# A nanobody on a helical repeat: reading an interface edit by edit

The surface that this binder covers is a greasy patch on two helices, with a few polar or charged groups around it. Methionine, leucine, phenylalanine and tryptophan side chains form most of it, an arginine adds positive charge, and a glutamine in a nearby loop offers hydrogen bonds. The target is a Sel1 repeat family protein from Reyranella soli, and Sel1 repeats are short helical units that often serve as protein-binding scaffolds. The binder is a nanobody, a single antibody domain that makes contact mainly through three loops, CDR1 to CDR3.

Every structure and every outcome below is computed, not measured: an edit counts as better or worse according to how the interface scores in a predicted structure. Whether any of these designs binds in reality is unknown.

Target sequence: MGADRGDPACQSMLGLLYFRGQGVPQDYVLAHKWLNLAASAAEPDAVGWRDQIASMMTSQQIAEAQRLARDWKPK

Starting binder sequence: QVQLVESGGGLVQPGGSLRLSCAASGFTFSEYVMNWYRQVPGQGLEWVTSILPGGSTYYADSVKGRFTVSRDNPKSTVSLQMNSLKPEDTGVYYCMAWRLLPLSPDHWGQGTQVTVSS

In silico complex, binder last:
């Protein structure tokens, strides 16, 4: 569970899994959250992926995803 | 034309191994997330594993530690090594490719049958 420990590659992967609903229920808010965290850790592809997913979200969904990323703490 | 062709399925006893392969053509393979799904009799389509363009992998809990996905970008292939097979792994295994940026449609193979039976 590298995403919960701050591993950017694991965070990007979890974001993509939430985008697709692969192994988890599909959730664009959580997808954006995890890609945003990966992006803040300088994972190169994460910014582009986050922004692509954001183009499919409402401003309220983006604000919630941004709040979840801000409140997240590594385990 | 996009094509994904799975191979390597068959009949195997519990505890056995199989290696599946998926040959891809018609798109820039290195840009795509490659995925394995399976359709288990009496159940819906189940995600098994994904491998990202950069090589990072993720597995469903039911297969973690037994299955290993890999990709060979120069040969445009993705492989699934399946060890310690169980009867519940029986199903049709599908290769699937998608890319987020720019977003692609989902591309599916026709599947290969895996049967785990004593």
């Amino acid at each position: 569970m590298g995403a919960d420990r701050g591993d950017p590659a694991c965070q990007s992967m979890l974001g993509l899994l939430y985008f697709r609903g692969q192994g988890v229920p599909q959730d664009y808010v959580l997808a954006h959250k995890w890609l945003n965290l990966a992006a803040s850790a300088a994972e190169p592809d994460a910014v582009g992926w986050r922004d692509q997913i954001a183009s499919m979200m409402t401003s309220q969904q983006i604000a919630e995803a941004q709040r979840l990323a801000r409140d997240w703490k590594p385990k | 034309q996009v094509q994904l062709v799975e191979s390597g399925g068959g009949l195997v006893q519990p505890g056995g191994s199989l290696r599946l392969s998926c040959a891809a053509s018609g798109f820039t393979f290195s840009e795509y997330v490659m995925n394995w799904y399976r359709q288990v009799p009496g159940q819906g389509l189940e995600w098994v594993t994904s491998i990202l363009p950069g090589g990072s992998t993720y597995y469903a809990d039911s297969v973690k530690g037994r299955f290993t996905v890999s990709r060979d970008n120069p040969k445009s292939t993705v492989s699934l090594q399946m060890n310690s097979l169980k009867p519940e792994d029986t199903g049709v295994y599908y290769c699937m490719a998608w890319r987020l940026l720019p977003l692609s449609p989902d591309h599916w193979g026709q599947g290969t049958q895996v049967t785990v039976s004593s």

Residues are numbered sequentially along each chain, not by an antibody scheme.

## The starting interface

In the starting model, binder CDR3 does most of the work. W98 packs against target L16, F19 and R20; L100 against F19, W49, Q52 and I53; L101 against G48 and Q52; L103 against F19 and M56. D106 forms a salt bridge with target R20. From CDR2, L52 reaches M13, L16 and W49, and Y58 touches M13. Binder N35 and Y37 hydrogen-bond to target Q22, and W47 packs on it.

Each round edits the best design so far. An edit that ranks better is kept; otherwise the design stays as it was.

## CDR3 against the helices

The first round makes one edit, W98F. Per the model, W98F probably impairs recognition of the target, so W98 stays. The tryptophan packs on target L16, F19 and R20, while the phenylalanine has no reliably predicted position. Phenylalanine is also aromatic but smaller, so it may fill less of the space in this particular design.

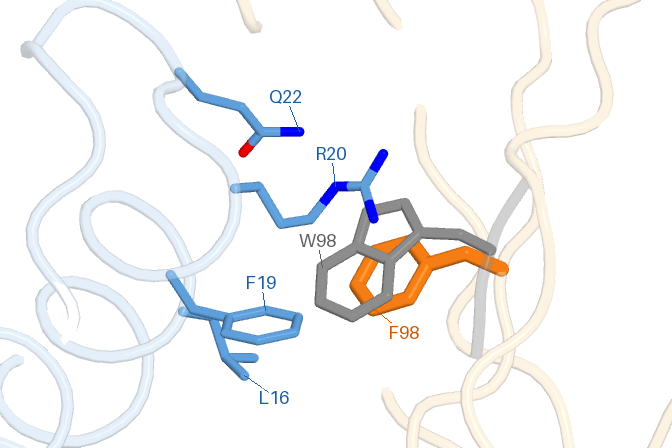
W98F, with the old side chain in gray, the new one in orange and target residues L16, F19, R20 and Q22 in blue. Throughout, dashed lines are the polar contacts of just the one model drawn; the text goes by what most predictions agree on, which may be fewer bonds.

The second round combines N35Y, L101K and L103R. Against the target, this triple form is predicted to perform worse than the best design so far, and none of it is kept. It replaces N35, a hydrogen-bond partner of target Q22, and two leucines that pack on G48 and Q52 and on F19 and M56. No trustworthy pose comes back. Placing two positive charges among greasy side chains is a likely problem, though the round cannot separate the three edits.

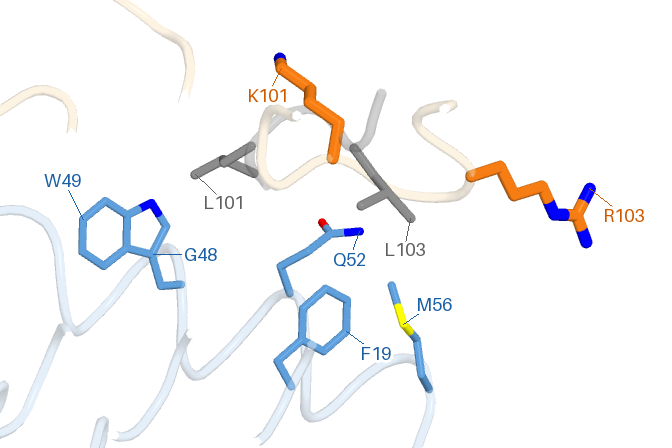
L101K and L103R, laid onto the earlier design's pose, near target F19, G48, W49, Q52 and M56.

Next come W98F, R99K and D106A together. The trio, when placed in the best design so far, is predicted to shift binding unfavorably, and it is dropped. R99 has no steady contact with the target to lose. D106 does: its negative charge pairs with target R20, and alanine cannot replace that. The missing charge may therefore contribute, but W98F is present too and the new arrangement is uncertain.

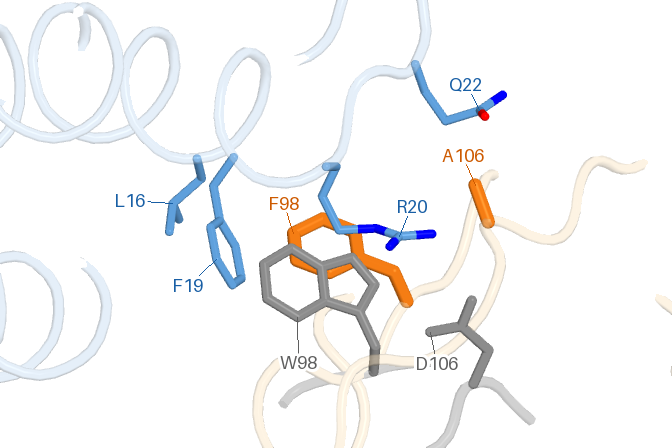
W98F and D106A beside target L16, F19, R20 and Q22.

The fourth round is a single edit, L100I. Predicted binding to the target under L100I is impaired, and L100 remains. This leucine packs on target F19, W49, Q52 and I53. Isoleucine is just as greasy and has the same number of atoms, differing only in where it branches. With no dependable pose for the variant, the contacts don't explain the drop.

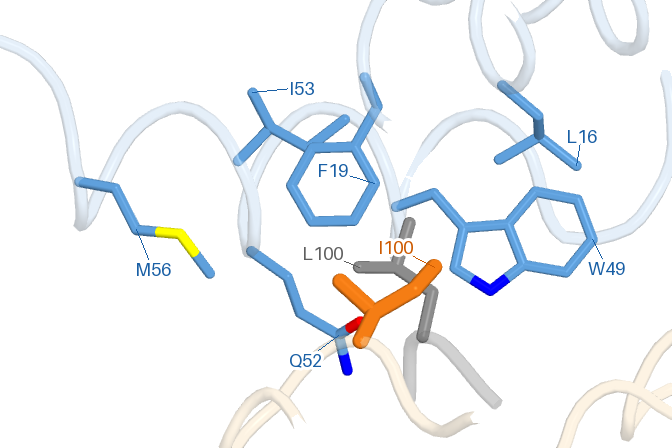
L100I near target L16, F19, W49, Q52, I53 and M56.

## CDR2 and CDR3 together

This round changes both loops, with L52I, L101G and L103I. Per the model, the three edits probably impair recognition of the target, and the best design so far is unchanged. In CDR2, L52 packs on target M13, L16 and W49; in CDR3, L101 and L103 cover G48, Q52, F19 and M56. Glycine has no side chain with which to cover anything, which may matter here, but the model settles on no clear pose and the edits are not tested apart.

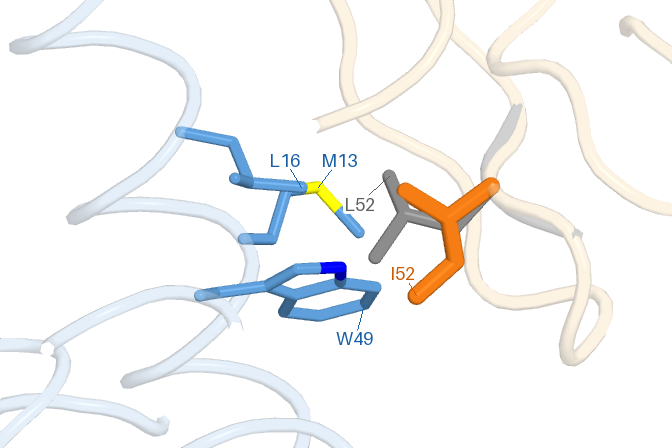
L52I, laid onto the earlier design's pose, near target M13, L16 and W49.

L52P, L100S and D106A follow. Against the target, the combined form is predicted to perform worse than the best design so far, and it is set aside. Two greasy contacts and one charged contact are altered at once: L52 on M13, L16 and W49, L100 on F19, W49, Q52 and I53, and D106 with R20. Serine is small and polar, so it probably suits the greasy surface at L100 less well. How much each edit costs stays open, as the prediction is unsure of the complex.

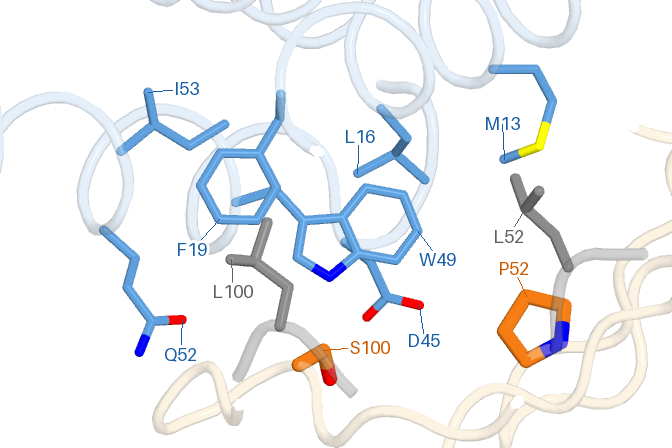
L100S and L52P near target M13, L16, F19, D45, W49, Q52 and I53.

The next combination is N35H, W98E and L101Q. These edits, when placed in the best design so far, are predicted to shift binding unfavorably, so all three are discarded. N35 had been hydrogen-bonding to target Q22, W98 packing on L16, F19 and R20, and L101 on G48 and Q52. Glutamate could in principle attract R20, but it also puts a charge beside L16 and F19, a probable drawback. Again the modelled pose is too uncertain to show what happens.

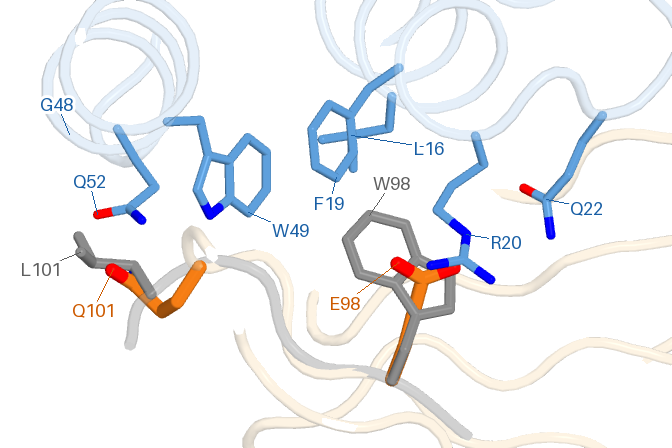
W98E and L101Q, laid onto the earlier design's pose, near target L16, F19, R20, Q22, G48, W49 and Q52.

S50T, L52F and L101V are then tried together. Predicted binding to the target under this trio is improved, and all three edits are carried forward. Binder S50 had only grazed target Q22; T50 hydrogen-bonds to it. F52 keeps M13 and L16 and exchanges W49 for L17, while V101 exchanges G48 for W49 and still packs on Q52. W98 loses its contact with L16. A large aromatic ring at 52 plausibly suits this methionine- and leucine-rich patch, but the gain belongs to the trio as a whole.

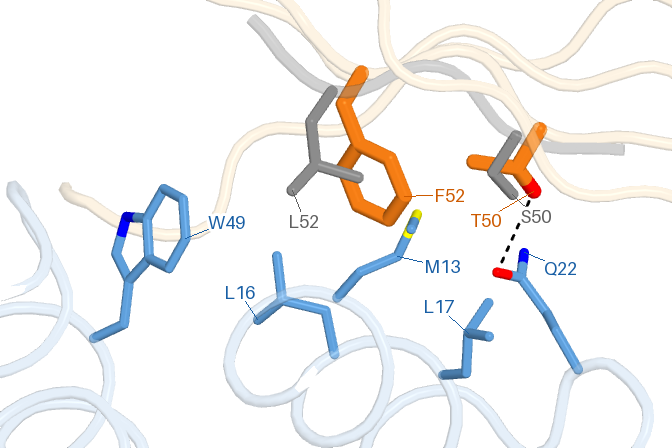
L52F and S50T near target M13, L16, L17, Q22 and W49.

T57S, Y58A and L100N are added to that new design. Per the model, they probably leave recognition of the target intact, and with no gain they are not adopted. T57 has no steady contact before or after. Y58 had packed on target M1, M13 and L17, whereas A58 only brushes M1; N100 keeps just a faint touch on L16 and W49. Y37 loses its hydrogen bond to Q22 and W47 its packing there. W98, however, lets go of F19, regains L16, and both packs on and hydrogen-bonds to Q22. These gains may offset the losses.

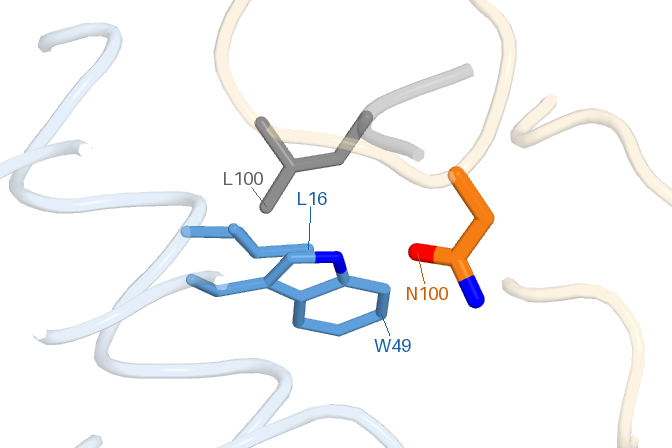
L100N near target L16 and W49, with the old binder laid onto the new pose.

## Charge and bulk around CDR2, CDR1 and CDR3

F52E, W98F and D106A come next. Against the target, this form is predicted to perform far worse than the best design so far, and it is rejected. F52 packs on target M13, L16 and L17, W98 on F19 and R20, and D106 pairs with R20. Putting a charged glutamate against methionine and leucine is likely costly, and D106A removes a useful charge. The model finds no convincing arrangement, so the large drop cannot be divided among them.

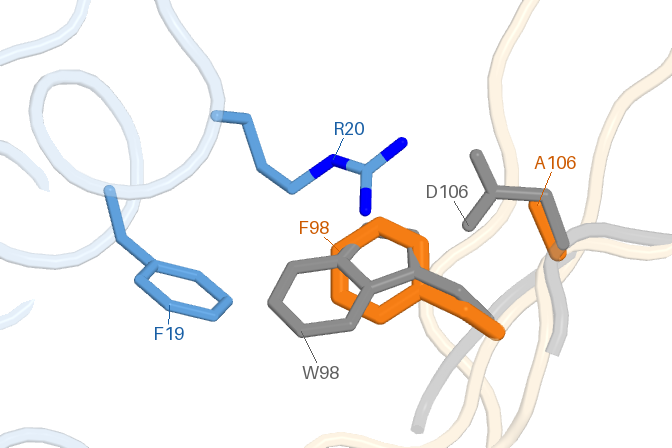
W98F and D106A, laid onto the earlier design's pose, near target F19 and R20.

The next edits are N35R, S56E and W98R. Placed in the best design so far, they are predicted to shift binding strongly in the unfavorable direction, and none is kept. N35 had been hydrogen-bonding to target Q22, S56 lightly touching M13, and W98 packing on F19 and R20. An arginine at 98 would sit near target R20, and like charges repel, which is one probable reason. The pose itself is not resolved with any confidence.

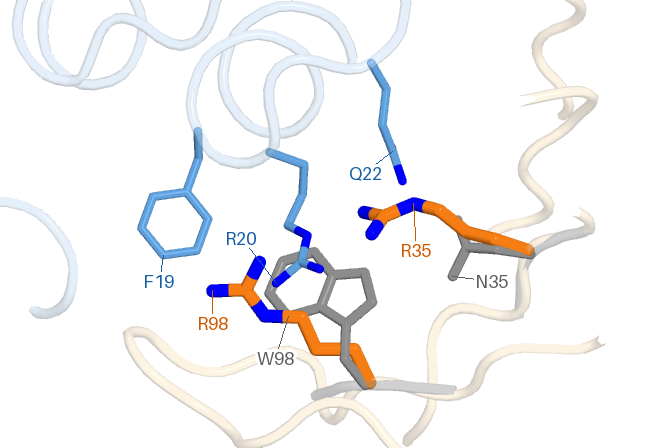
W98R and N35R, laid onto the earlier design's pose, near target F19, R20 and Q22.

F52L, Y58K and V101D are tested as a set. Predicted binding to the target under these edits is impaired, and F52, Y58 and V101 stay. F52 and Y58 together cover target M1, M13, L16 and L17, while V101 packs on W49 and Q52. Lysine and aspartate both bring charge to largely greasy surroundings, a likely mismatch. F52L returns residue 52 to its starting leucine, but its own effect can't be read from this mixture, and no firm pose is available.

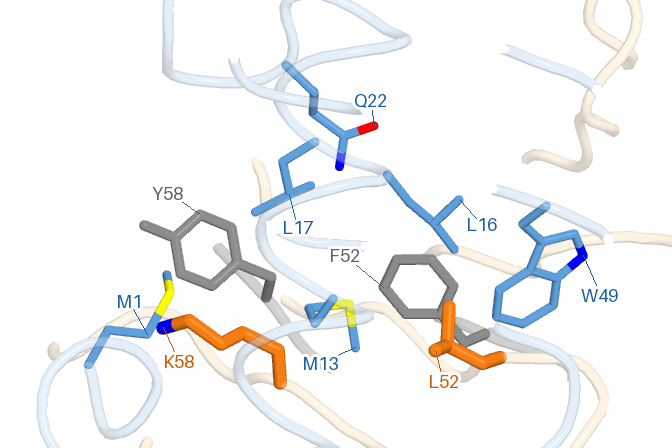
F52L and Y58K near target M1, M13, L16, L17, Q22 and W49.

Y58F is tried alone. Per the model, Y58F probably enhances recognition of the target, and F58 joins the best design so far. Tyrosine and phenylalanine pack on the same target residues, M1, M13 and L17, so the contact list doesn't explain the gain. The edit removes only a hydroxyl group; shedding that polar group against a greasy surface may help.

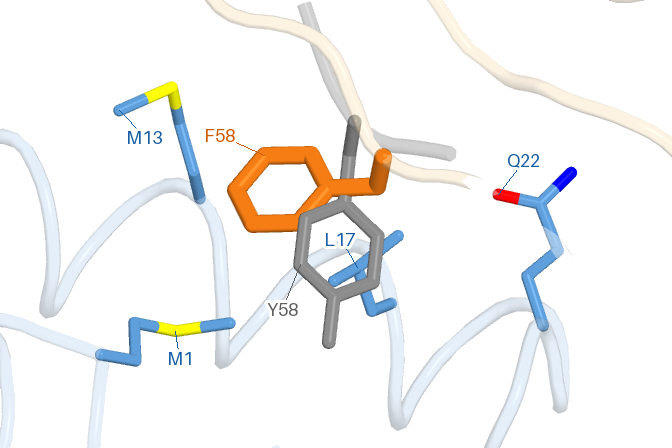
Y58F near target M1, M13, L17 and Q22.

T50S, W98M and V101I follow. Against the target, this form is predicted to perform far worse than the best design so far, and it goes no further. Serine restores the starting residue at 50, where T50 had been hydrogen-bonding to target Q22. W98 packs on L16, F19 and R20, and V101 on W49 and Q52. Methionine is greasy but not aromatic, which may count against it at 98. The predicted complex is too unsettled to say more.

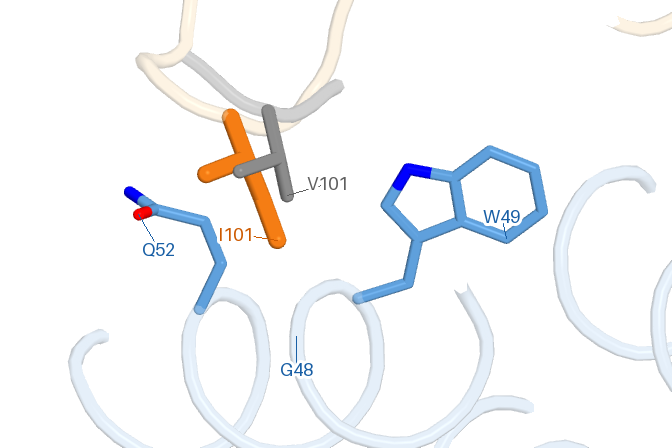
V101I near target G48, W49 and Q52.

## The CDR2 turn and the greasy core

G54S, W98F and L100I are now combined. The trio, when placed in the best design so far, is predicted to shift binding very favorably, and all three edits are carried forward. The binder's pose shifts. S54 packs on target P44, where G54 had no steady contact. F98 keeps L16 and R20 but gives up F19; I100 keeps F19, W49 and Q52 and trades I53 for L16. V33 gains W49, and W47 and T50 gain M13, while N35 loses its hydrogen bond to Q22. W98F and L100I each ranked worse alone in the starting design, so their value probably depends on the surrounding residues and pose.

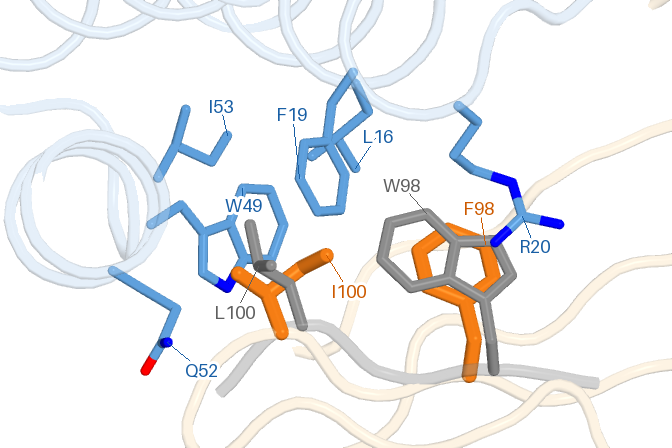
L100I and W98F near target L16, F19, R20, W49, Q52 and I53.

F52I, S54T and F58Y then alter CDR2 at three places. Predicted binding to the target under these edits is severely impaired, and the CDR2 loop is left alone. In the shifted pose F52 packs on target S12, M13, L16 and W49, S54 on P44, and F58 on A9, C10 and M13. Two aromatic rings are affected: one is lost and the other regains a hydroxyl. Losing the ring at 52 probably reduces the greasy cover, but the variant's pose is unreliable and the edits are confounded.

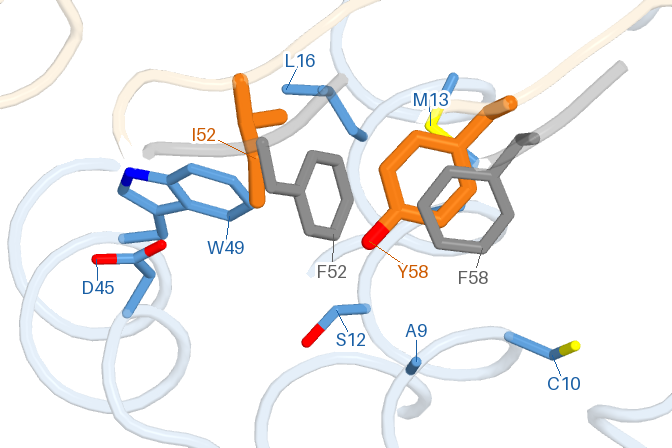
F52I and F58Y near target A9, C10, S12, M13, L16, D45 and W49.

M96W, F98E and I100M return to CDR3. Per the model, they probably impair recognition of the target, and badly; all are dropped. M96 had scarcely touched target R20, but F98 packs on L16 and R20, and I100 on L16, F19, W49 and Q52. A charged glutamate replacing an aromatic ring beside L16 is a likely fault. The contributions of the bulkier W96 and of M100 remain unknown, without a pose to inspect.

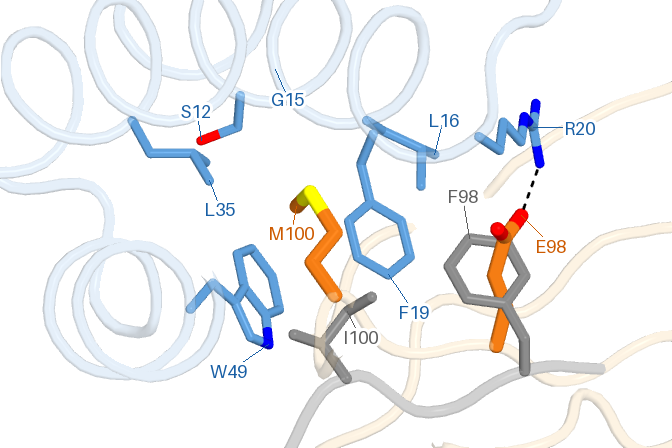
I100M and F98E near target S12, G15, L16, F19, R20, L35 and W49.

The last round joins T50V, F52V and D106E. Against the target, this form is predicted to perform far worse than the best design so far, which therefore stands. Here the pose is clear enough to read. E106 keeps the salt bridge with target R20 and also packs on it. V52 holds M13 and W49 but loses S12 and L16, and V50 makes only faint contacts. N35 regains its hydrogen bond to Q22, while V33 and P53 both lose W49. Valine is much smaller than phenylalanine, so lost greasy cover at 52 may outweigh what is gained elsewhere.

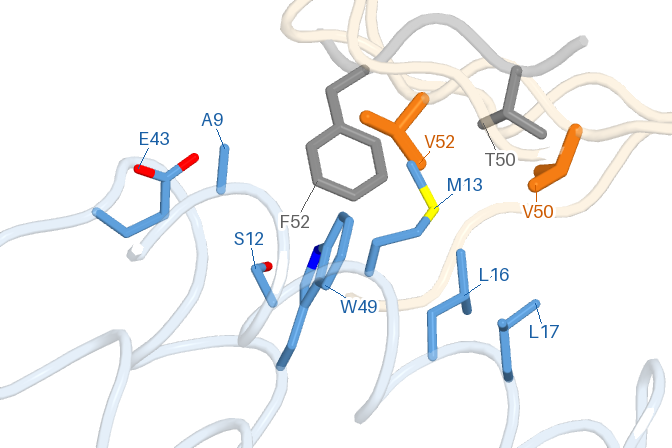
F52V and T50V near target A9, S12, M13, L16, L17, E43 and W49.

## The finished interface

The overall best is the design that took on G54S, W98F and L100I, on top of S50T, L52F, L101V and Y58F. It is predicted to be far better than the starting design.

Final binder sequence: QVQLVESGGGLVQPGGSLRLSCAASGFTFSEYVMNWYRQVPGQGLEWVTTIFPSGSTFYADSVKGRFTVSRDNPKSTVSLQMNSLKPEDTGVYYCMAFRIVPLSPDHWGQGTQVTVSS

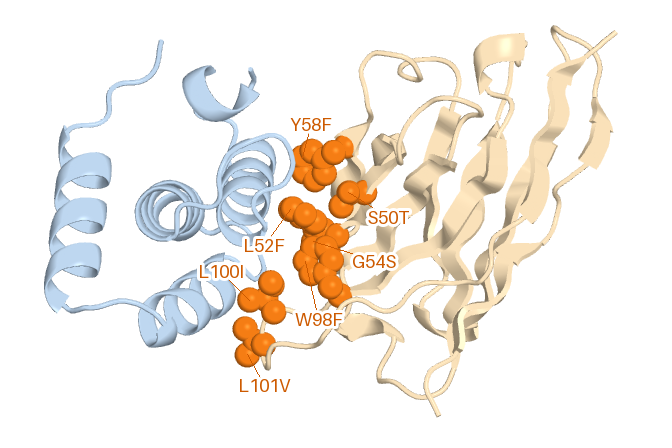
The whole final complex, with the target in pale blue, the binder in pale orange and the side chains that differ from the start as orange spheres.

## What this target wants from a binder

The predictions favor broad greasy cover from CDR2 and CDR3, with one negative charge placed at target R20. In CDR2, position 52 appears to want a large aromatic: F52 arrives in a successful trio and spans target S12, M13, L16 and W49 in the final pose, while every later set that replaces it ranks worse. Position 58 favors phenylalanine over tyrosine, the clearest single-edit lesson, although an alanine there was tolerated in one mixed round. T50 and S54 belong to successful sets, but neither is proven alone.

In CDR3, position 98 favors an aromatic whose best size depends on context: tryptophan in the starting design, phenylalanine in the final one. Glutamate, arginine and methionine there all fell in mixed rounds. Position 100 suits a branched greasy residue, leucine first and isoleucine later, against F19 and W49, though an asparagine once held level in company. V101 and L103 complete the greasy cover, and the charged or polar replacements tried at either ranked worse, always alongside other edits.

D106 should probably stay acidic to pair with R20. Each set with alanine there ranked worse, yet the glutamate set shows that keeping the salt bridge is not enough if other contacts weaken. N35 is less clear: sets that changed it ranked worse, but the final design does without its hydrogen bond to Q22.

What the predictions advise against is charge facing M13, L16, F19 or W49, and shrinking the side chain at 52. They also favor retesting a failed edit once its neighbours change, since W98F and L100I ranked worse alone and later formed part of the largest gain.